Side-chain swaps in a minibinder against a peptidase C39 domain-containing protein

Target, a peptidase C39 domain-containing protein or one domain of it: MKNPQTRALMIGKYGCLAMCYLYCMGIIPESEGEMIKHISTAMDKGLLDEECTVLNASALLHFFTGKNWHVEKKEIKDISRIKGPTPVRYVYFDEKGKEHGHWVVVEDGKIVFNSISNSVCVKIGKPASARIITLYK

Starting binder, 69 residues: SFDDLSEEDQRVVRRFLAIVPFLREYGETNEAARAAKELLERLEAEGRSLREIVEVIYDLLEQFGADRN

This is the structural model for those sequences.
């Protein structure tokens, strides 16, 4: 996929998890354009595919921070016990049974970052999965 | 040619091309990339189709923590 417009579109549609990881690392650009630039750079390095699949979370986080992080996939039912900044996937199933998901950052039991302010997944969906980030020593 | 492929087959090719930089840049230092690079070489030697190769490599990367939106 060589078209710059197509890449920007894919980042806008599918980049929410990658944006959550950047937020968790304290990389909160002043503009959407700078966020897209970070994600596009990660795609060039092979850390994200063209649909913003995070190919390896620890490698992605290391690229931006220089530190060794561990990321654990965890199923959750609520966000009340989440303390530090944590990517959380909200899920909603439509009338045809199709799953829709969206990632946000939760801190101290509340959503602190959401790349789409009126996400249906957050409005009527439920938290389903978290990515627990810890620093290796 | 690429334009003659079905939409599904075009996606398979794009997914394959997307993982090449990961394997090239990280294949000697990252455990998942090294495992994926070694698996890719074996599957190619076995004559597996591109679709099978992409499917198996992504499954392996998911075991190492790959995630979709």
């Amino acid at each position: 996929m060589k078209n710059p417009q197509t890449r920007a579109l894919m980042i806008g549609k599918y980049g929410c998890l990658a944006m959550c990881y950047l937020y968790c690392m304290g990389i909160i650009p002043e503009s959407e354009g700078e966020m897209i630039k970070h994600i596009s750079t990660a795609m060039d390095k092979g850390l994200l595919d063209e649909e913003c699949t995070v190919l390896n979370a620890s490698a992605l986080l290391h690229f931006f921070t220089g530190k060794n992080w561990h990321v654990e996939k965890k199923e959750i039912k609520d966000i009340s016990r989440i303390k530090g900044p944590t990517p959380v996937r909200y899920v909603y199933f439509d009338e045809k049974g199709k799953e829709h998901g969206h990632w946000v950052v939760v801190e101290d039991g509340k959503i602190v970052f959401n790349s789409i302010s009126n996400s249906v997944c957050v409005k009527i969906g439920k938290p389903a999965s978290a990515r627990i980030i810890t620093l290796y020593k | 040619s690429f334009d003659d492929l079905s939409e599904e087959d075009q996606r398979v090719v794009r997914r394959f091309l997307a993982i090449v930089p990961f394997l090239r840049e990280y294949g000697e230092t990252n455990e998942a990339a090294r495992a994926a690079k070694e698996l890719l070489e074996r599957l190619e030697a076995e004559g597996r189709s591109l679709r099978e190769i992409v499917e198996v490599i992504y499954d392996l990367l998911e075991q190492f923590g790959a995630d979709r939106n």

The site centred on target Leu55 and the nearby acidic loop of Asp49, Glu50 and Glu51. The binder met this surface with helices 1 and 3, while its C-terminal tail ran along target Val54 and reached Lys73 and Arg131. Nothing was measured; all structures and effects on binding were predicted by a model. Each design was made from and compared with the parent, the best sequence up to that point.

Design 1. Arg11Met and Glu25Arg changed helix 1, where Arg11 formed a salt bridge with target Glu51 and Glu25 grazed target Lys45. In this model, the pair appeared to leave the binder no better or worse at binding, and the parent stayed. Met11 rested against target Glu51, and Arg25 hydrogen-bonded to the backbone of target Lys45. These contacts may have offset the lost salt bridge.

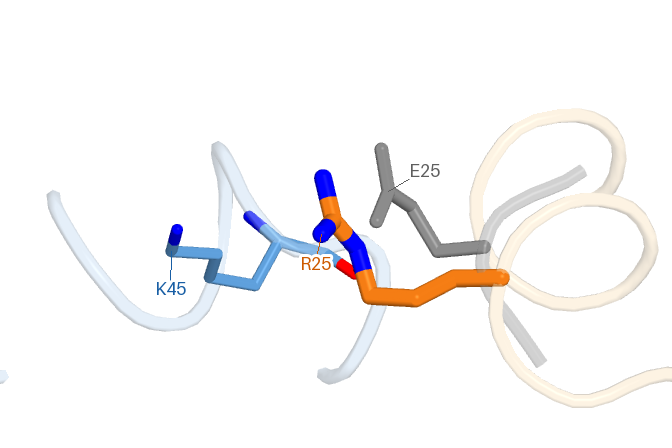
Glu25Arg beside target Lys45, with the old side chain gray, the new one orange and target residues blue. Dashes in these pictures mark polar contacts in a single prediction; a bond that most other predictions lack is treated as absent in the text.

Design 2. Arg68Tyr replaced a tail residue that paired with target Glu51 and bonded through its backbone to target Trp103. The prediction was that binding remained about the same, and the swap was not kept. Tyr68 retained the backbone bond and lay against target Thr53, apparently an even exchange of a charge pair for packing.

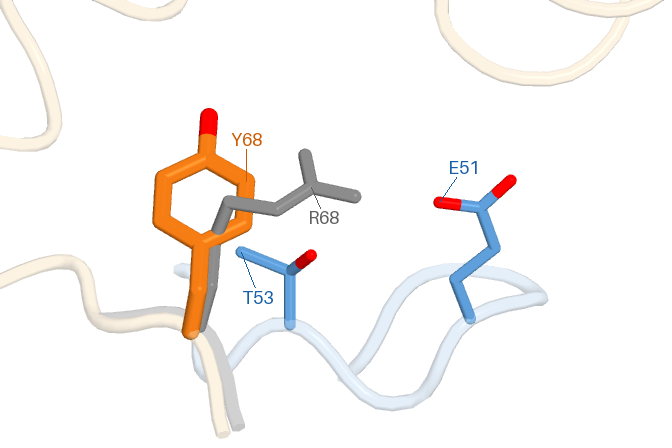
Arg68Tyr with target Glu51 and Thr53.

Design 3. Phe22Pro replaced a helix 1 ring that covered target Gly46, Leu55 and Asn56. As a result, predicted affinity decreased sharply, and the swap was dropped. The binder could not be placed reliably. Proline probably both removed hydrophobic packing and disturbed the helix, since it lacks a backbone amide hydrogen.

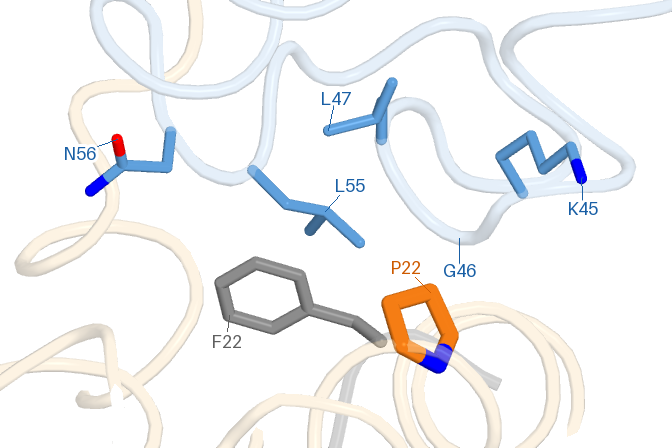
Phe22Pro overlaid on the parent's pose, near target Gly46, Leu55 and Asn56.

Design 4. Pro21Arg changed a helix 1 residue in marginal contact with target Asp44, Lys45 and Gly46. The variant showed a large gain in computed affinity and became the parent. Arg21 itself only skimmed the same stretch, but binder Glu25 now settled against target Lys45. Removing a proline may have steadied the helix, as the direct contacts explained little.

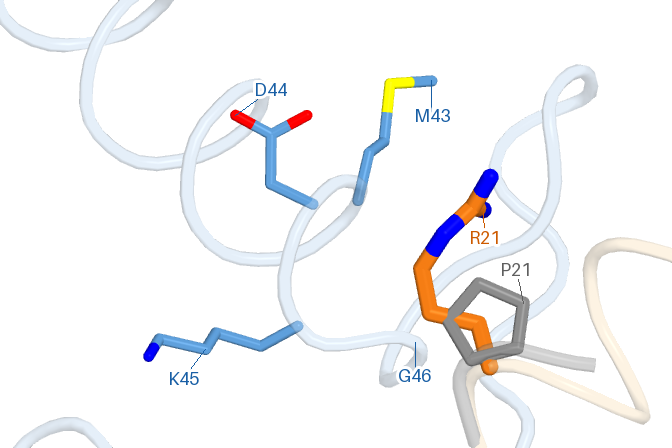
Pro21Arg with target Met43, Asp44, Lys45 and Gly46.

Design 5. Arg14Tyr and Leu61Glu were made together. Arg14 in helix 1 had a salt bridge to target Glu50, and Leu61 in helix 3 brushed target Leu55. This form was predicted to grip far less tightly and was discarded. No dependable pose emerged. Removing a positive charge and adding a negative one plausibly suited the acidic site poorly, though neither swap was tested alone.

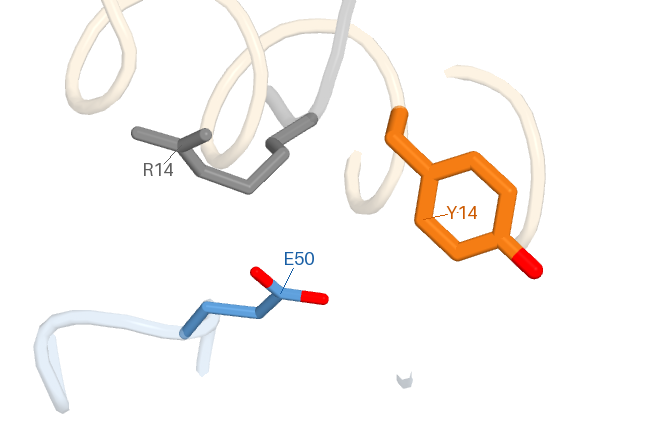
Arg14Tyr overlaid on the parent's pose, near target Glu50.

Design 6. Ala66Phe enlarged a tail residue that touched target Leu55 and made a backbone hydrogen bond to target Lys73. With this swap, the complex was expected to be more stable, and it was carried forward. Phe66 kept both contacts and also reached target Thr53, probably burying more nonpolar surface. Elsewhere, binder Arg15 gained a salt bridge to target Glu51, while binder Asp67 lost one to target Lys73.

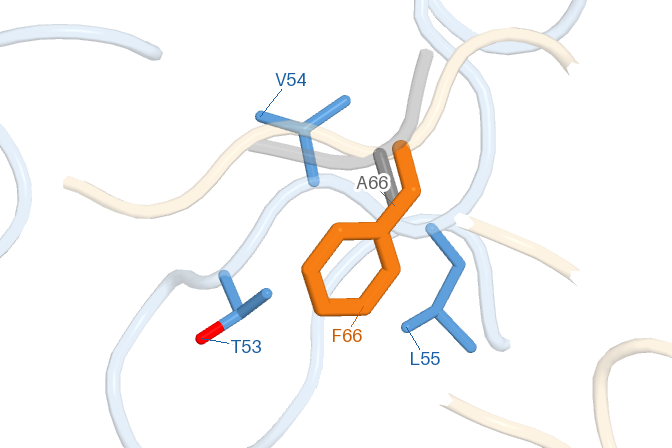
Ala66Phe with target Thr53, Val54 and Leu55.

Design 7. Glu25Val replaced a helix 1 glutamate that by now formed a salt bridge with target Lys45. In this model, it appeared to leave the binder worse at binding, and the parent stood. Val25 still touched the lysine but could not pair with its charge, the likely cost. That bridge had been absent when design 1 altered this position.

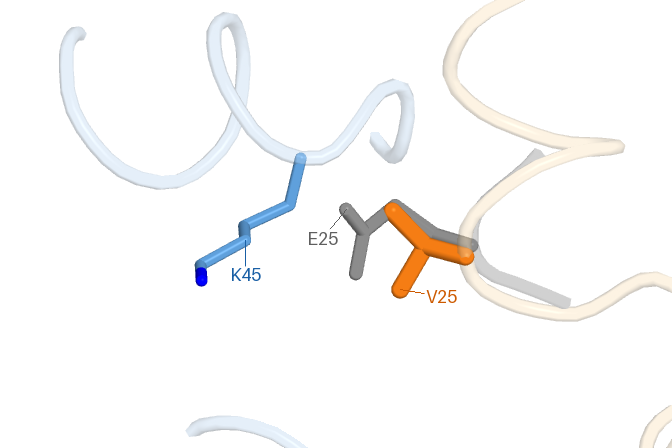
Glu25Val beside target Lys45.

Design 8. Asn30Ser shortened a binder loop residue at the fringe of target Asn56 and Ala59. The model suggested that it weakened binding greatly, and it was rejected. The variant had no reliable placement, and the asparagine's sparse contacts did not explain so large an effect.

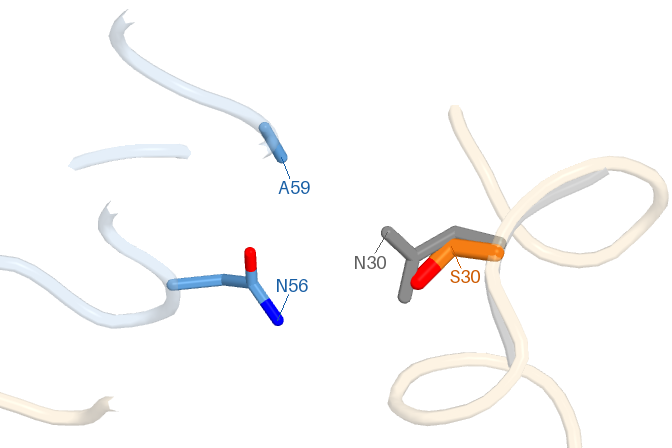
Asn30Ser with target Asn56 and Ala59.

Design 9. Gly65Ser added a side chain where the tail made a backbone-to-backbone hydrogen bond with target Ala57. Predicted affinity consequently fell steeply, and the parent was retained. Ser65 lost that bond and only skirted the surface. The binder shifted, separating its Phe66 from target Thr53 and its Arg15 from target Glu51, which suggested that the bond had helped to position it.

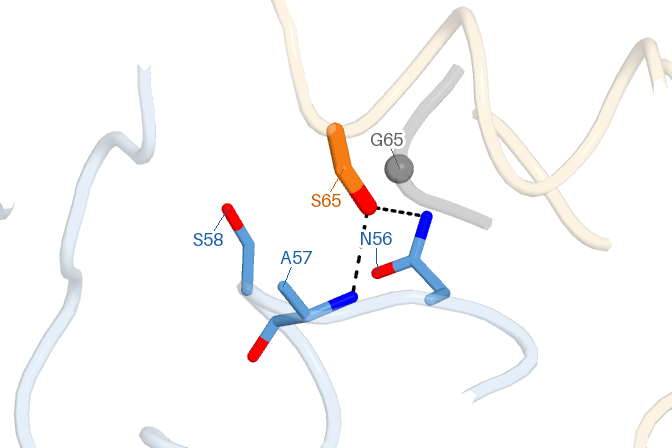
Gly65Ser with target Asn56, Ala57 and Ser58.

Design 10. Gly65Ser was combined with Asp67Ser and Arg68Trp. In the parent's tail, Gly65 bonded to target Ala57, and Arg68 made only glancing contacts. Asp67 touched target Leu17, paired with the backbone of target Val54 and formed a salt bridge with target Arg131. The variant showed a loss in computed affinity and was set aside. In a shifted pose, Ser65 bonded to target His70, Trp68 leaned on target Tyr136, and Ser67 held none of the aspartate's contacts. The new interactions seemingly repaid only part of the loss.

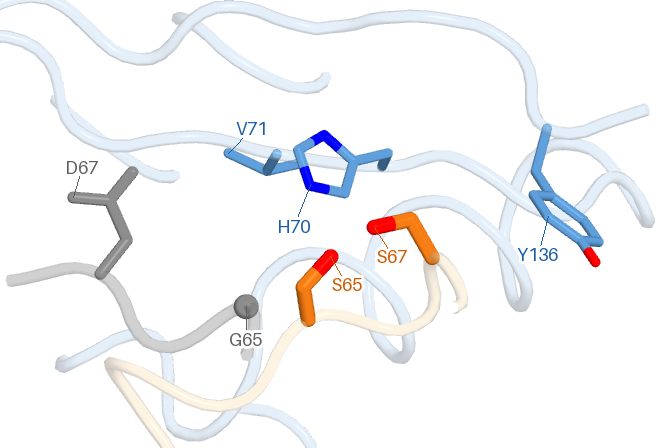
Asp67Ser and Gly65Ser near target His70, Val71 and Tyr136, with the parent overlaid on the variant's pose.

Design 11. Tyr58Phe removed the hydroxyl from a helix 3 residue that hydrogen-bonded to target Asp49 and lay against target Leu55. The modelled Phe58 form gripped far less tightly and was not kept. Its pose was uncertain, but because the ring remained, loss of the bond to the aspartate was the simplest explanation.

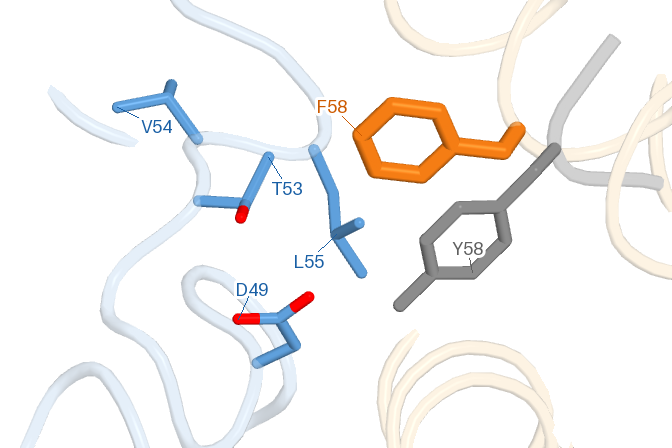
Tyr58Phe with target Asp49, Thr53, Val54 and Leu55.

Design 12. Ala18Val, Glu25Val and Gly65Asn altered residues that respectively touched target Asp49, paired with target Lys45 and bonded to the backbone of target Ala57. With all three, the complex was predicted to be more stable, and this design became the parent. Val18 in helix 1 reached target Gly46 and Leu55 as well as Asp49. Asn65, unlike serine, preserved the backbone bond, and it added packing against target Asn56 and a hydrogen bond to target Ser58. Val25 made little contact and had been unfavorable alone, so the benefit probably came from one or both of the other swaps.

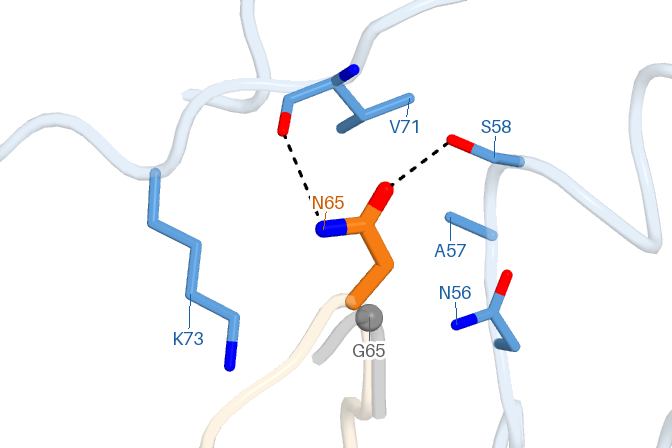
Gly65Asn with target Asn56, Ala57, Ser58, Val71 and Lys73.

Design 13. Val18Ala, Asn65Asp and Arg68Gln came together. Val18 had contacted target Gly46, Asp49 and Leu55, Asn65 had engaged target Asn56 through Ser58, and Arg68 had grazed target Thr53 and Trp103. In this model, the set appeared to leave the binder much worse at binding, and it was dropped. Ala18 touched only target Asp49, Asp65 kept only the bond to target Ser58, and Gln68 hardly met the surface. Reduced packing and the missing bond to target Ala57 probably contributed, as might the more negative charge.

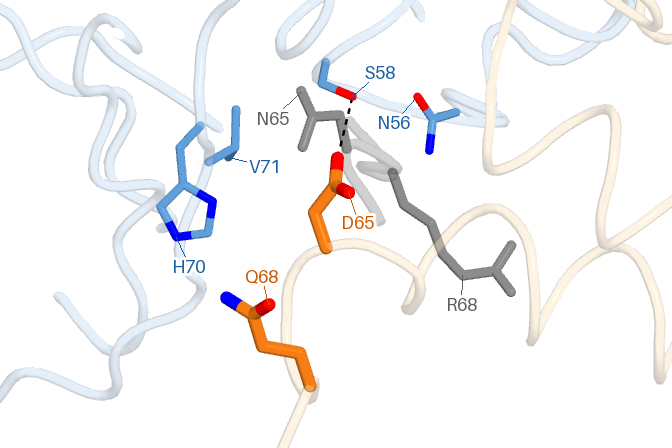
Asn65Asp and Arg68Gln near target Asn56, Ser58, His70 and Val71, with the parent overlaid on the variant's pose.

Design 14. Phe66Trp enlarged the tail ring that lay on target Thr53 and Leu55. The prediction was that it weakened binding greatly, so phenylalanine stayed. The binder moved, and Trp66 instead met target Ser58, His62 and Asn68, its backbone bonding to target Tyr136 rather than Lys73. The indole was probably too bulky for the original position.

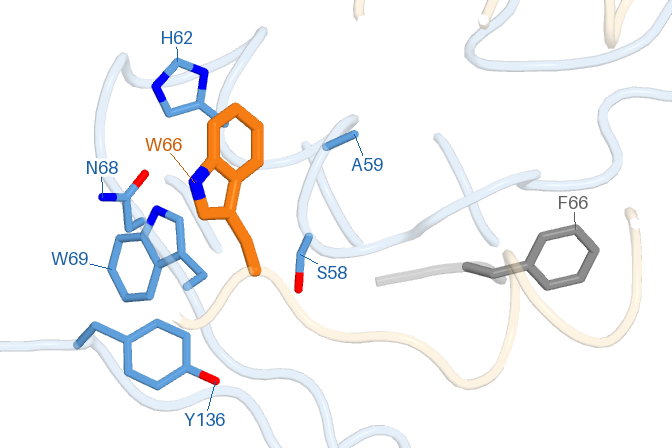
Phe66Trp near target Ser58, His62, Asn68 and Tyr136, with the parent overlaid on the variant's pose.

Design 15. Phe2Tyr, in the N-terminal loop, and Leu23Val, in helix 1, changed residues without persistent target contacts. As a result of the pair, predicted affinity increased, and both were carried forward. Neither new residue engaged the target consistently, so the contacts offered no explanation. An effect on the binder's own fold was possible.

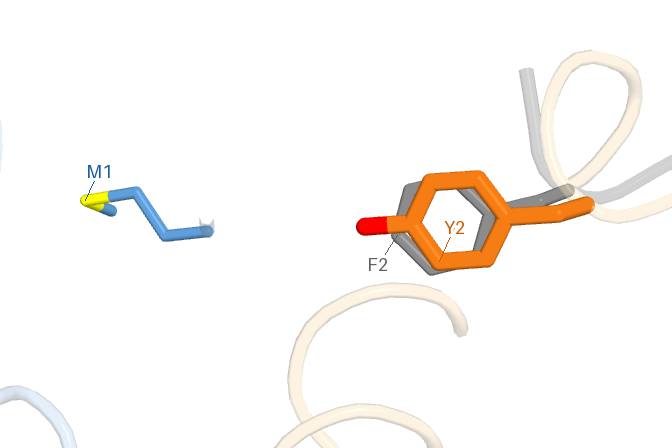
Phe2Tyr with target Met1.

Design 16. Phe66Met put a flexible chain in place of the ring on target Thr53 and Leu55. The variant showed a large loss in computed affinity and was rejected. Met66 merely brushed target Lys73, and the backbone bonds from binder positions 64 and 66 to that lysine disappeared, as did the bridge from binder Arg11 to target Glu51. A rigid ring probably seated the tail better.

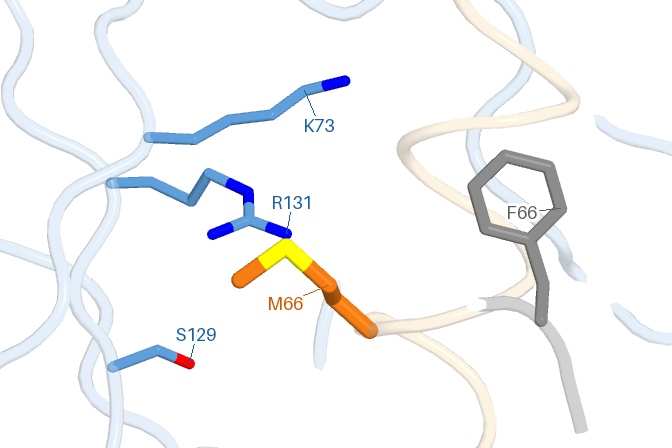
Phe66Met near target Lys73, Ser129 and Arg131, with the parent overlaid on the variant's pose.

The best design overall was design 15: SYDDLSEEDQRVVRRFLVIVRFVRVYGETNEAARAAKELLERLEAEGRSLREIVEVIYDLLEQFNFDRN

It carried Phe2Tyr, Ala18Val, Pro21Arg, Leu23Val, Glu25Val, Gly65Asn and Ala66Phe. Its interface was modelled with confidence, and it was predicted to bind far better than the starting binder.

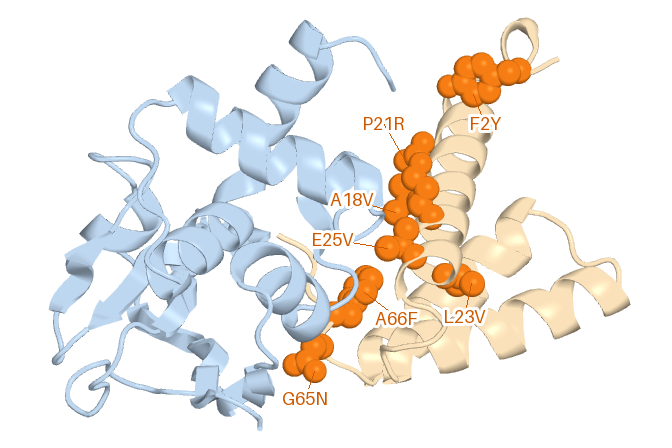
The final complex, with the target pale blue, the binder pale orange and side chains that differ from the start as orange spheres.

Against this target, the predictions favored nonpolar side chains around target Leu55, supplied by binder Val18, Phe22, Leu61 and Phe66. At binder position 66, phenylalanine was preferred to alanine, methionine and tryptophan. The target's acidic loop was matched by the hydroxyl of binder Tyr58 and by binder Arg11, Arg14 and Arg15, although none of these arginines was tested alone.

In the tail, the predictions favored backbone pairing from Asn65 to target Ala57 and from Asp67 to target Val54, with the aspartate's charge facing target Arg131. They also favored keeping binder Asn30, which ended up bonded to target Asn56, whereas binder position 68 tolerated tyrosine. They argued against proline at positions 21 and 22 of helix 1, serine at binder positions 30 and 65, and swaps that pulled the tail from its backbone partners.